Mutating a helical minibinder against a CheW-like protein

An arginine on a target loop offers a positive charge right beside a cluster of hydrophobic side chains. It belongs to a CheW-like domain-containing protein from Dissulfurispira thermophila, and the sequence here may be just one domain of it.

Target: MFDNELQYLSILVFTVSGVKMGIDTEQIIEMLDMQTAQESSANIKKLDEIIPFGERAVSFIRPKAIRLKASEMPLIIIEDPEDILDVNIADIKPMPFIIKMLGSRAVWGAVLTDIGIILLVDFYRLKKTA

The 94-residue starting binder: REERRERRREIIEELEDWIEALFLYFQVILQRNGKDADFVDDWFDDFRDMLRRIADAEDDDDDMDDEEFMEKLDEIFAKVMEFVAEVAKIVRRQ

Here is the predicted structure of the unmutated complex.
Amino acid sequence: MFDNELQYLSILVFTVSGVKMGIDTEQIIEMLDMQTAQESSANIKKLDEIIPFGERAVSFIRPKAIRLKASEMPLIIIEDPEDILDVNIADIKPMPFIIKMLGSRAVWGAVLTDIGIILLVDFYRLKKTA
Amino acid sequence: REERRERRREIIEELEDWIEALFLYFQVILQRNGKDADFVDDWFDDFRDMLRRIADAEDDDDDMDDEEFMEKLDEIFAKVMEFVAEVAKIVRRQ
Repeated sequence: MFDNELQYLSILVFTVSGVKMGIDTEQIIEMLDMQTAQESSANIKKLDEIIPFGERAVSFIRPKAIRLKASEMPLIIIEDPEDILDVNIADIKPMPFIIKMLGSRAVWGAVLTDIGIILLVDFYRLKKTA
Repeated sequence: REERRERRREIIEELEDWIEALFLYFQVILQRNGKDADFVDDWFDDFRDMLRRIADAEDDDDDMDDEEFMEKLDEIFAKVMEFVAEVAKIVRRQ
């Protein structure tokens, strides 16, 4: 009867600086164009202010702002999403648990999919209290 | 102090294992697309060297606080991002 009771994660996929990234769709309230975002919030952060791209130049060709469900989060500027995928949680290679305990990191795992390797991002890790 | 150093060594070892698993993914996707994957080993050696430098700083009586430690790990993640982008570029050049 139950041949597969695996859990799936629905992710919003976008590419920034050549890197495919995914965000759990359950974290997102809405997506805004840049004009609306600038009019609706003074607290806006670009993705590269949150995730270290090192010395790589980061540009957004068609930027979009996402609003997260958690209160007091900034609007996050990402690249216009290209897909929504369901990924099997068993296929995710999670970041080691110990690293999560020592600090807040937005990237928490990686998954190999038919469209490539996607780095999974969790912006709620930015809410770590002092 | 000894407890913190041991915990950090465990973190470095687990991070190396995670990066190695990621490198296996890159080799798989490169090979599936008919691309040379031998350079991935060189990039893994670079990551291993970076991790070794962090471990060596612990041995030099350097009292690195948690923020400094996380900054060094951020350098590692930035390099992972470079690698992911380069692999994706190579795969697209079909």

The binder meets the target with its first and third helices. Each mutant is made from the best design so far, the incumbent, and compared with it. All structures and outcomes here are predictions from a model, with no experiment behind them.

1. The first mutant has valine in place of Asp74, a third-helix residue that touches target Pro52 and forms a salt bridge with target Arg105. Predicted binding is greatly reduced, and no reliable complex emerges. A branched, hydrophobic side chain may fit poorly beside the arginine.

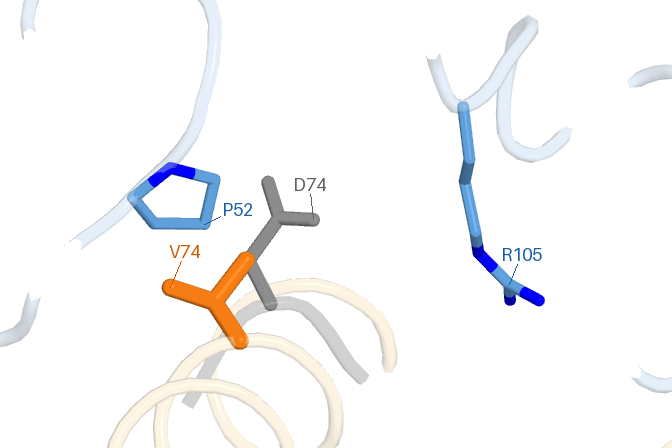
Valine in place of Asp74, with the old side chain gray, the new one orange, and target Pro52 and Arg105 blue. In every panel, a dashed line is a polar contact in that particular model; the text counts only contacts that most of the models share.

2. This mutant has isoleucine in place of Ala78, which rests on target Phe53, and serine in place of Glu82, which grazes target Arg56. It comes out ahead in the prediction and becomes the incumbent. Ile78 reaches target Pro52 and Gly54, Ser82 still only brushes the arginine, and binder Met81 leaves target Val19. The larger side chain may cover the loop better, though neither mutation is tested alone.

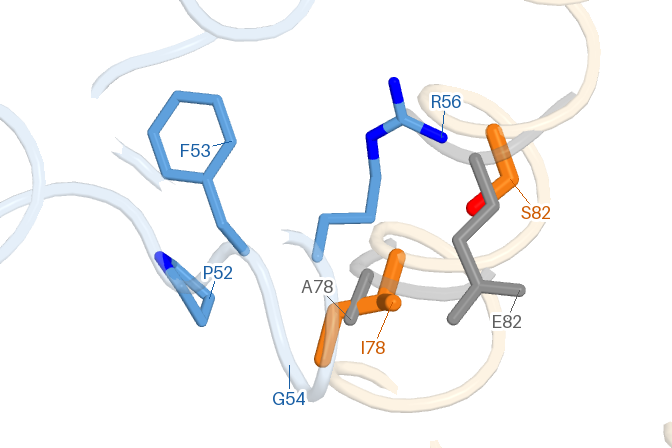
Isoleucine in place of Ala78 and serine in place of Glu82, near target Pro52, Phe53, Gly54 and Arg56.

3. Next comes tyrosine in place of Asp74, which still pairs with target Arg105. The mutation is computed to be strongly unfavorable, leaving the binder's placement uncertain. As with valine, a bulky, uncharged group seems hard to accommodate here.

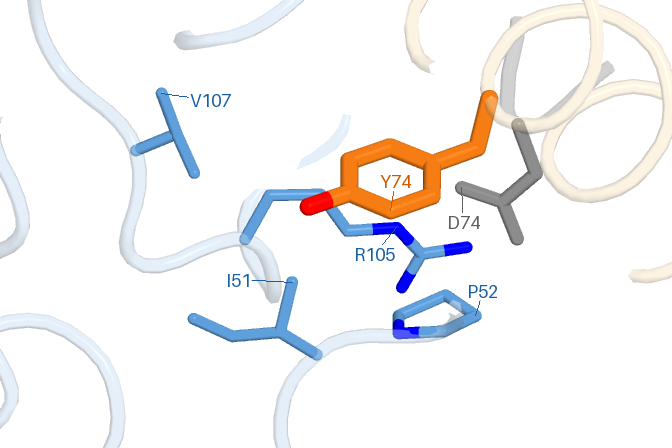
Tyrosine in place of Asp74, among target Ile51, Pro52, Arg105 and Val107.

4. Arginine in place of Tyr25, which lies against target Lys93 and Leu112, is paired with glutamate in place of Arg92, which sits near the like charge of target Lys20. The mutant is expected to be a much weaker binder. It finds no dependable pose. Repulsion between Arg25 and target Lys93 could outweigh any relief at binder position 92, but the two effects are not separated.

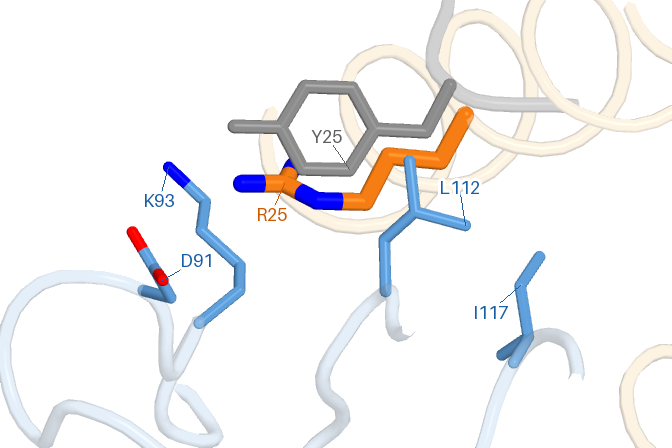
Arginine in place of Tyr25, with target Asp91, Lys93, Leu112 and Ile117.

5. Alanine in place of Glu14, which touches target Pro96, accompanies histidine in place of Tyr25, the neighbor of target Lys93 and Leu112. Predicted binding is improved, and both mutations are kept. Ala14 retains the proline contact, while His25 stays on the leucine and hydrogen-bonds to the backbone of target Thr113. Binder Ala21 now meets target Lys93, though binder Ile29 leaves Leu112 of the target. A compact polar ring may suit this spot, but either mutation could be responsible.

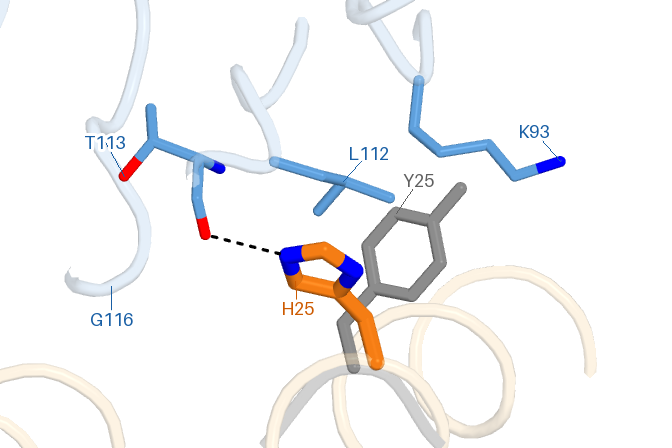
Histidine in place of Tyr25, beside target Lys93, Leu112, Thr113 and Gly116.

6. The mutation here is isoleucine in place of Leu15, which sits against target Ile99. The mutant comes out far behind in the prediction. Ile15 touches the same residue, so the contacts offer no explanation. Branching next to the backbone may suit this helical position less well.

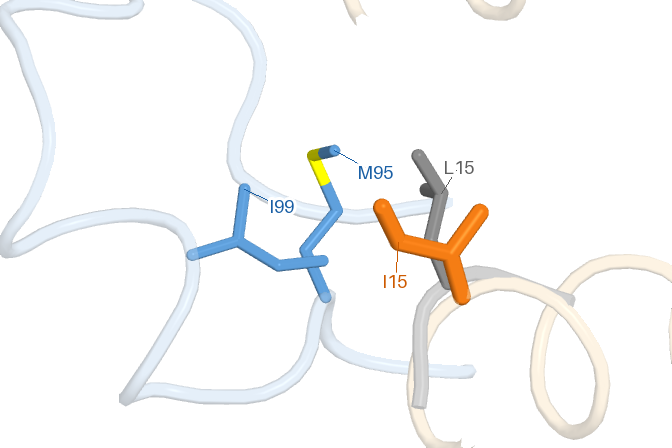
Isoleucine in place of Leu15, next to target Met95 and Ile99.

7. Valine in place of Asn33, which skims target Asp114, comes with lysine in place of Ala85, which lies on target Gly18. Together they are predicted to weaken binding severely, and no convincing complex forms. Alanine against glycine implies a close approach that lysine may obstruct, although the valine could also contribute.

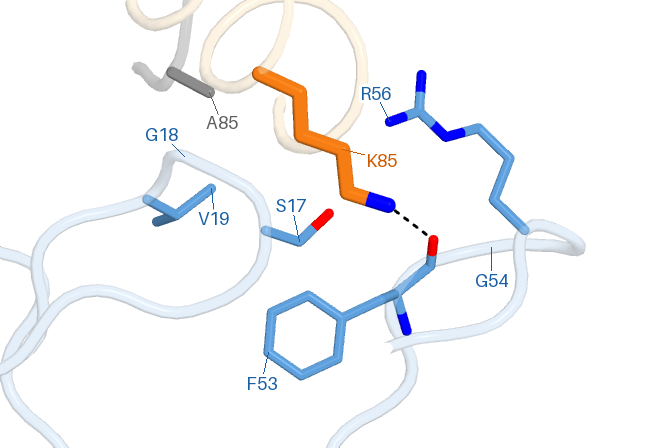
Lysine in place of Ala85, with target Ser17, Gly18, Val19, Phe53, Gly54 and Arg56.

8. This mutant has only arginine in place of His25, which contacts target Leu112 and the backbone of target Thr113. Predicted binding is sharply reduced. Arg25 keeps the leucine but loses the hydrogen bond, and binder Ala21, Phe69 and Ile78 lose target Lys93, Leu102 and Pro52, respectively. A long, positive side chain near the target's lysine probably disturbs the fit, which would also agree with mutant 4.

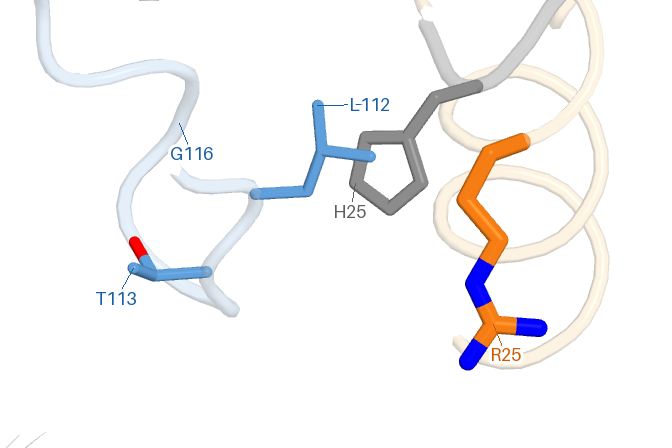
Arginine in place of His25, near target Leu112, Thr113 and Gly116.

9. Glycine in place of Asp74 removes the side chain that pairs with target Arg105. The change is computed to be favorable and is carried forward. Gly74 has no lasting target contact, but binder Ile78, Val87 and Val91 gain target Arg56, Ile117 and Ile115, respectively. Some first-helix contacts lapse, including the His25 hydrogen bond. Removing bulk may let the third helix settle differently, which suggests that valine and tyrosine suffer from crowding more than from the missing salt bridge.

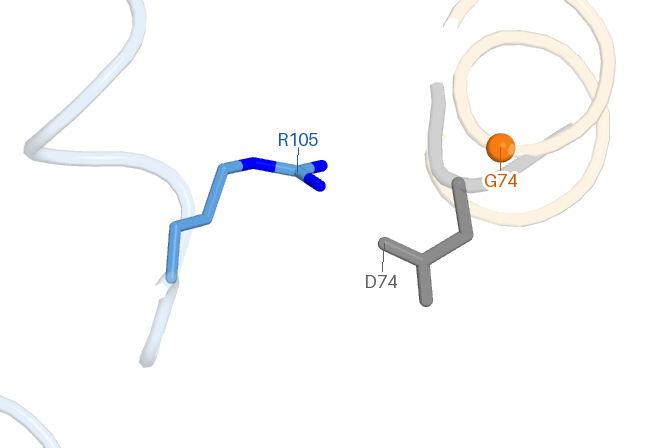
Glycine in place of Asp74, beside target Arg105.

10. Next is isoleucine in place of Glu10, which makes only glancing contact with target Ile98. This mutant is expected to be a weaker binder. Ile10 engages that residue no more closely, although binder Phe77 gains target Val107. The mutation may give up a helix-friendly charged residue without burying its hydrophobic replacement.

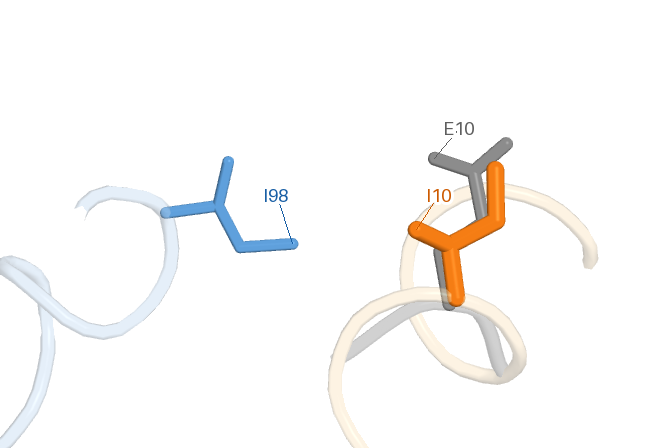
Isoleucine in place of Glu10, with target Ile98.

11. Glutamate in place of Met81, which contacts target Val19, Phe53 and Arg56, is combined with valine in place of Ala88, which just reaches target Gly18 and Lys20. The pair is computed to be highly unfavorable, with no trustworthy pose. Burying a charge among hydrophobic residues is a likely cost, though the valine's share is unknown.

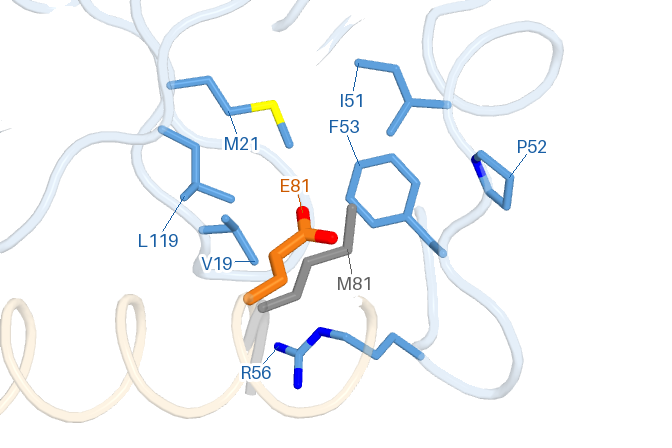
Glutamate in place of Met81, overlaid on the earlier design's pose, among target Val19, Met21, Phe53, Arg56 and Leu119.

12. Isoleucine in place of Met81 alters the same contact with target Val19, Phe53 and Arg56, while leucine in place of Val84 alters one with target Val19, Ile117 and Leu119. The mutant comes out behind in the prediction. Leu84 keeps its partners, but Ile81 loses the arginine and binder Ile78 loses target Phe53 and Arg56. Despite some gains along the first helix, the new shapes may hold this loop less well.

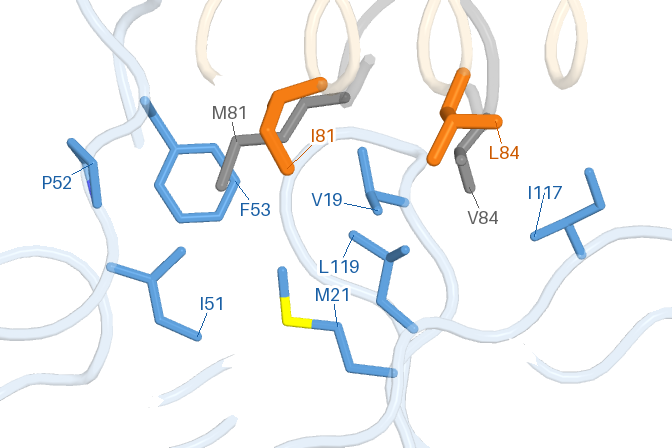
Isoleucine in place of Met81 and leucine in place of Val84, with target Val19, Phe53, Ile117 and Leu119.

13. This mutant has leucine in place of Phe26, which touches target Leu112 and Ile117, and tyrosine in place of Phe83, which shares that isoleucine. Predicted binding is reduced. Leu26 keeps only the isoleucine, and Tyr83 has no persistent contact. Binder His25 regains its bond to target Thr113, while binder Ser82 loses one to target Arg56. Thinner aromatic packing may be the cost, from either mutation or both.

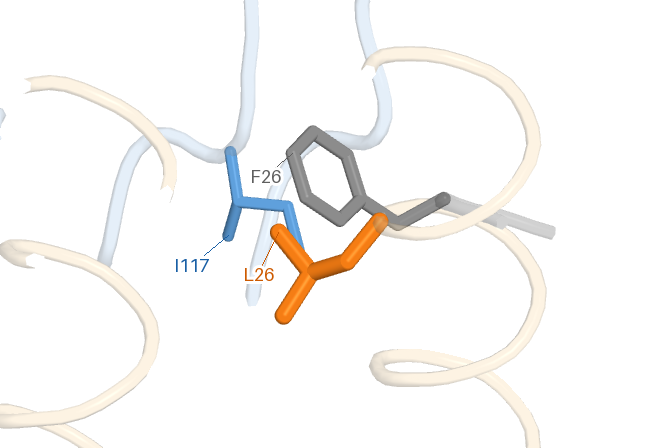
Leucine in place of Phe26 beside target Ile117, with the old binder overlaid on the new pose.

14. Aspartate in place of Met70 replaces a side chain lying on target Leu102. It is predicted to strengthen binding, making this mutant the incumbent. Asp70 hydrogen-bonds to target Ser104 and engages target Arg105 through a salt bridge and a backbone hydrogen bond. Farther away, binder Ile29, Asn33 and Lys35 gain target Asp114, while a few other contacts go. An acid here plausibly satisfies the arginine without crowding binder position 74.

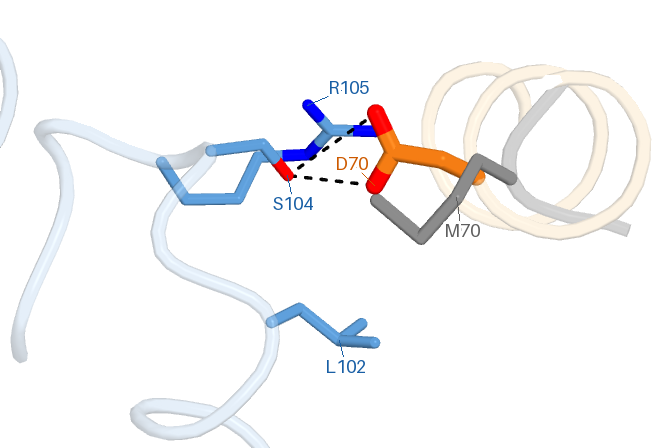
Aspartate in place of Met70, near target Leu102, Ser104 and Arg105.

15. The next mutation is phenylalanine in place of Leu22, which rests against target Lys93 and Leu112. The result is expected to be a far weaker binder. Phe22 meets target Ala110 instead, and binder Ile11, Ala14 and Leu15 lose target Leu102, Pro96 and Ile99, respectively. Although binder Phe77 gains contacts, the larger ring may lever the first helix out of position.

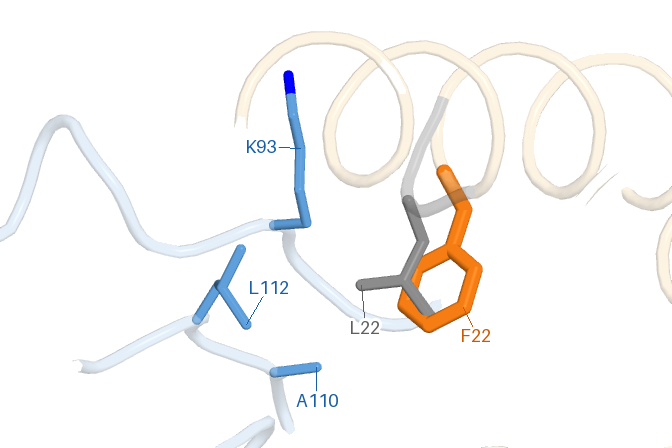
Phenylalanine in place of Leu22, with target Lys93, Ala110 and Leu112.

16. Phenylalanine in place of Leu22, the partner of target Lys93 and Leu112, now comes with methionine in place of Leu73, which brushes target Leu102 and Arg105. Predicted binding is reduced, though less than with phenylalanine alone. Phe22 touches target Ala110 and Ile117, and binder Ile29 and Asn33 lose target Asp114. Met73 has no stable contact, so any softening of the penalty is probably indirect.

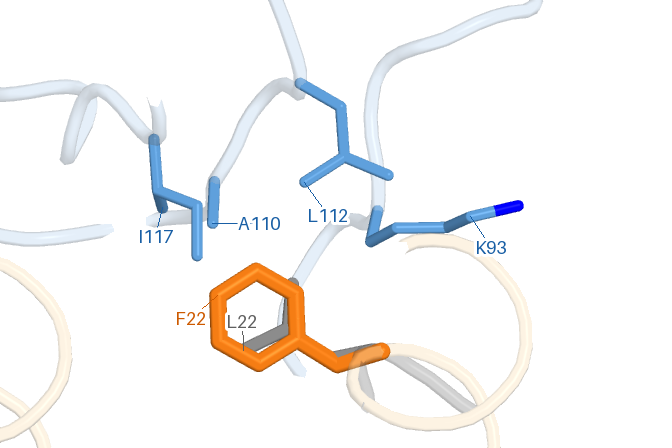
Phenylalanine in place of Leu22, among target Lys93, Ala110, Leu112 and Ile117.

17. Methionine in place of Leu73 is joined by glutamate in place of Gly74. Both old residues lightly touch target Arg105, and the leucine also grazes target Leu102. The combination is predicted to weaken binding. Met73 settles on target Leu102 and Glu74 on target Pro52, but binder Leu22 loses target Lys93 and Leu112, and binder His25 loses a hydrogen bond to that lysine. Renewed bulk at position 74 may shift the binder, though the glutamate is not tested alone.

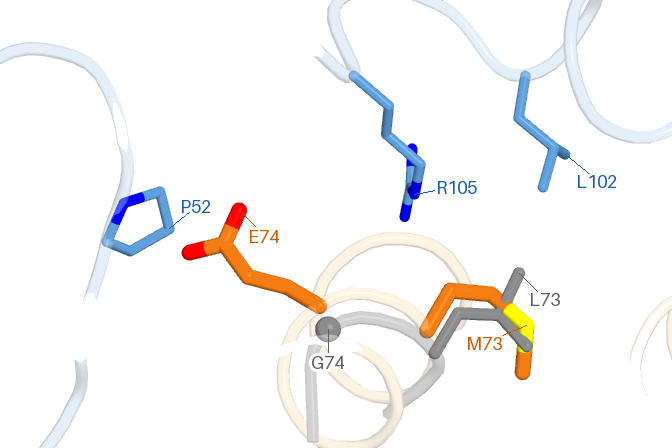
Methionine in place of Leu73 and glutamate in place of Gly74, with target Pro52, Leu102 and Arg105.

Mutant 14 is the best design overall. Its interface is confidently modelled, and it is expected to be a much stronger binder than the start. It carries Ala14, His25, Asp70, Gly74, Ile78 and Ser82.

Final design: REERRERRREIIEALEDWIEALFLHFQVILQRNGKDADFVDDWFDDFRDMLRRIADAEDDDDDMDDEEFDEKLGEIFIKVMSFVAEVAKIVRRQ

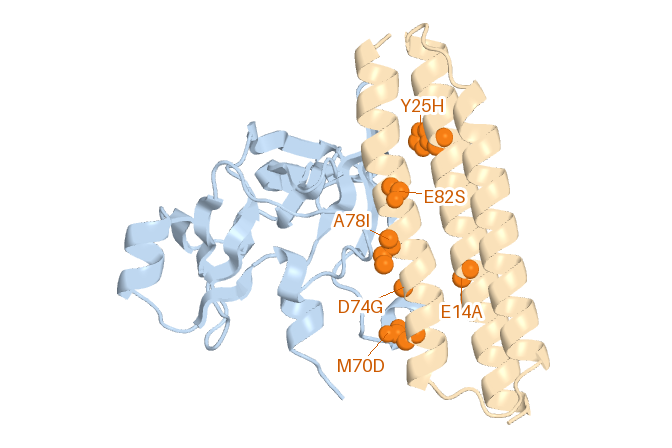
The final complex, with the target pale blue, the binder pale orange, and side chains that differ from the start as orange spheres.

The predictions favor a closely fitted hydrophobic center with polar contacts at its edges. On the binder's first helix, Ile11 and Leu15 cover target Ile98, Ile99 and Leu102. Binder Trp18, never mutated here, lies on target Met95 and Pro96 and hydrogen-bonds to the nearby backbone. Around target Lys93, Leu112 and Ile117, the favored binder has leucine at 22, histidine at 25 and phenylalanine at 26 and 83.

On the third helix, Ile78, Met81 and Val84 fill the surface around target Phe53, Val19 and Leu119, with small Ala85 against target Gly18. The predictions prefer an acid at binder position 70 to meet target Arg105, and glycine at 74.

They disfavor bulky side chains at binder position 74, arginine at 25, phenylalanine at 22 and isoleucine at 10 or 15. Charges at 81 and 85 also look worth avoiding, although that evidence comes only from paired mutations.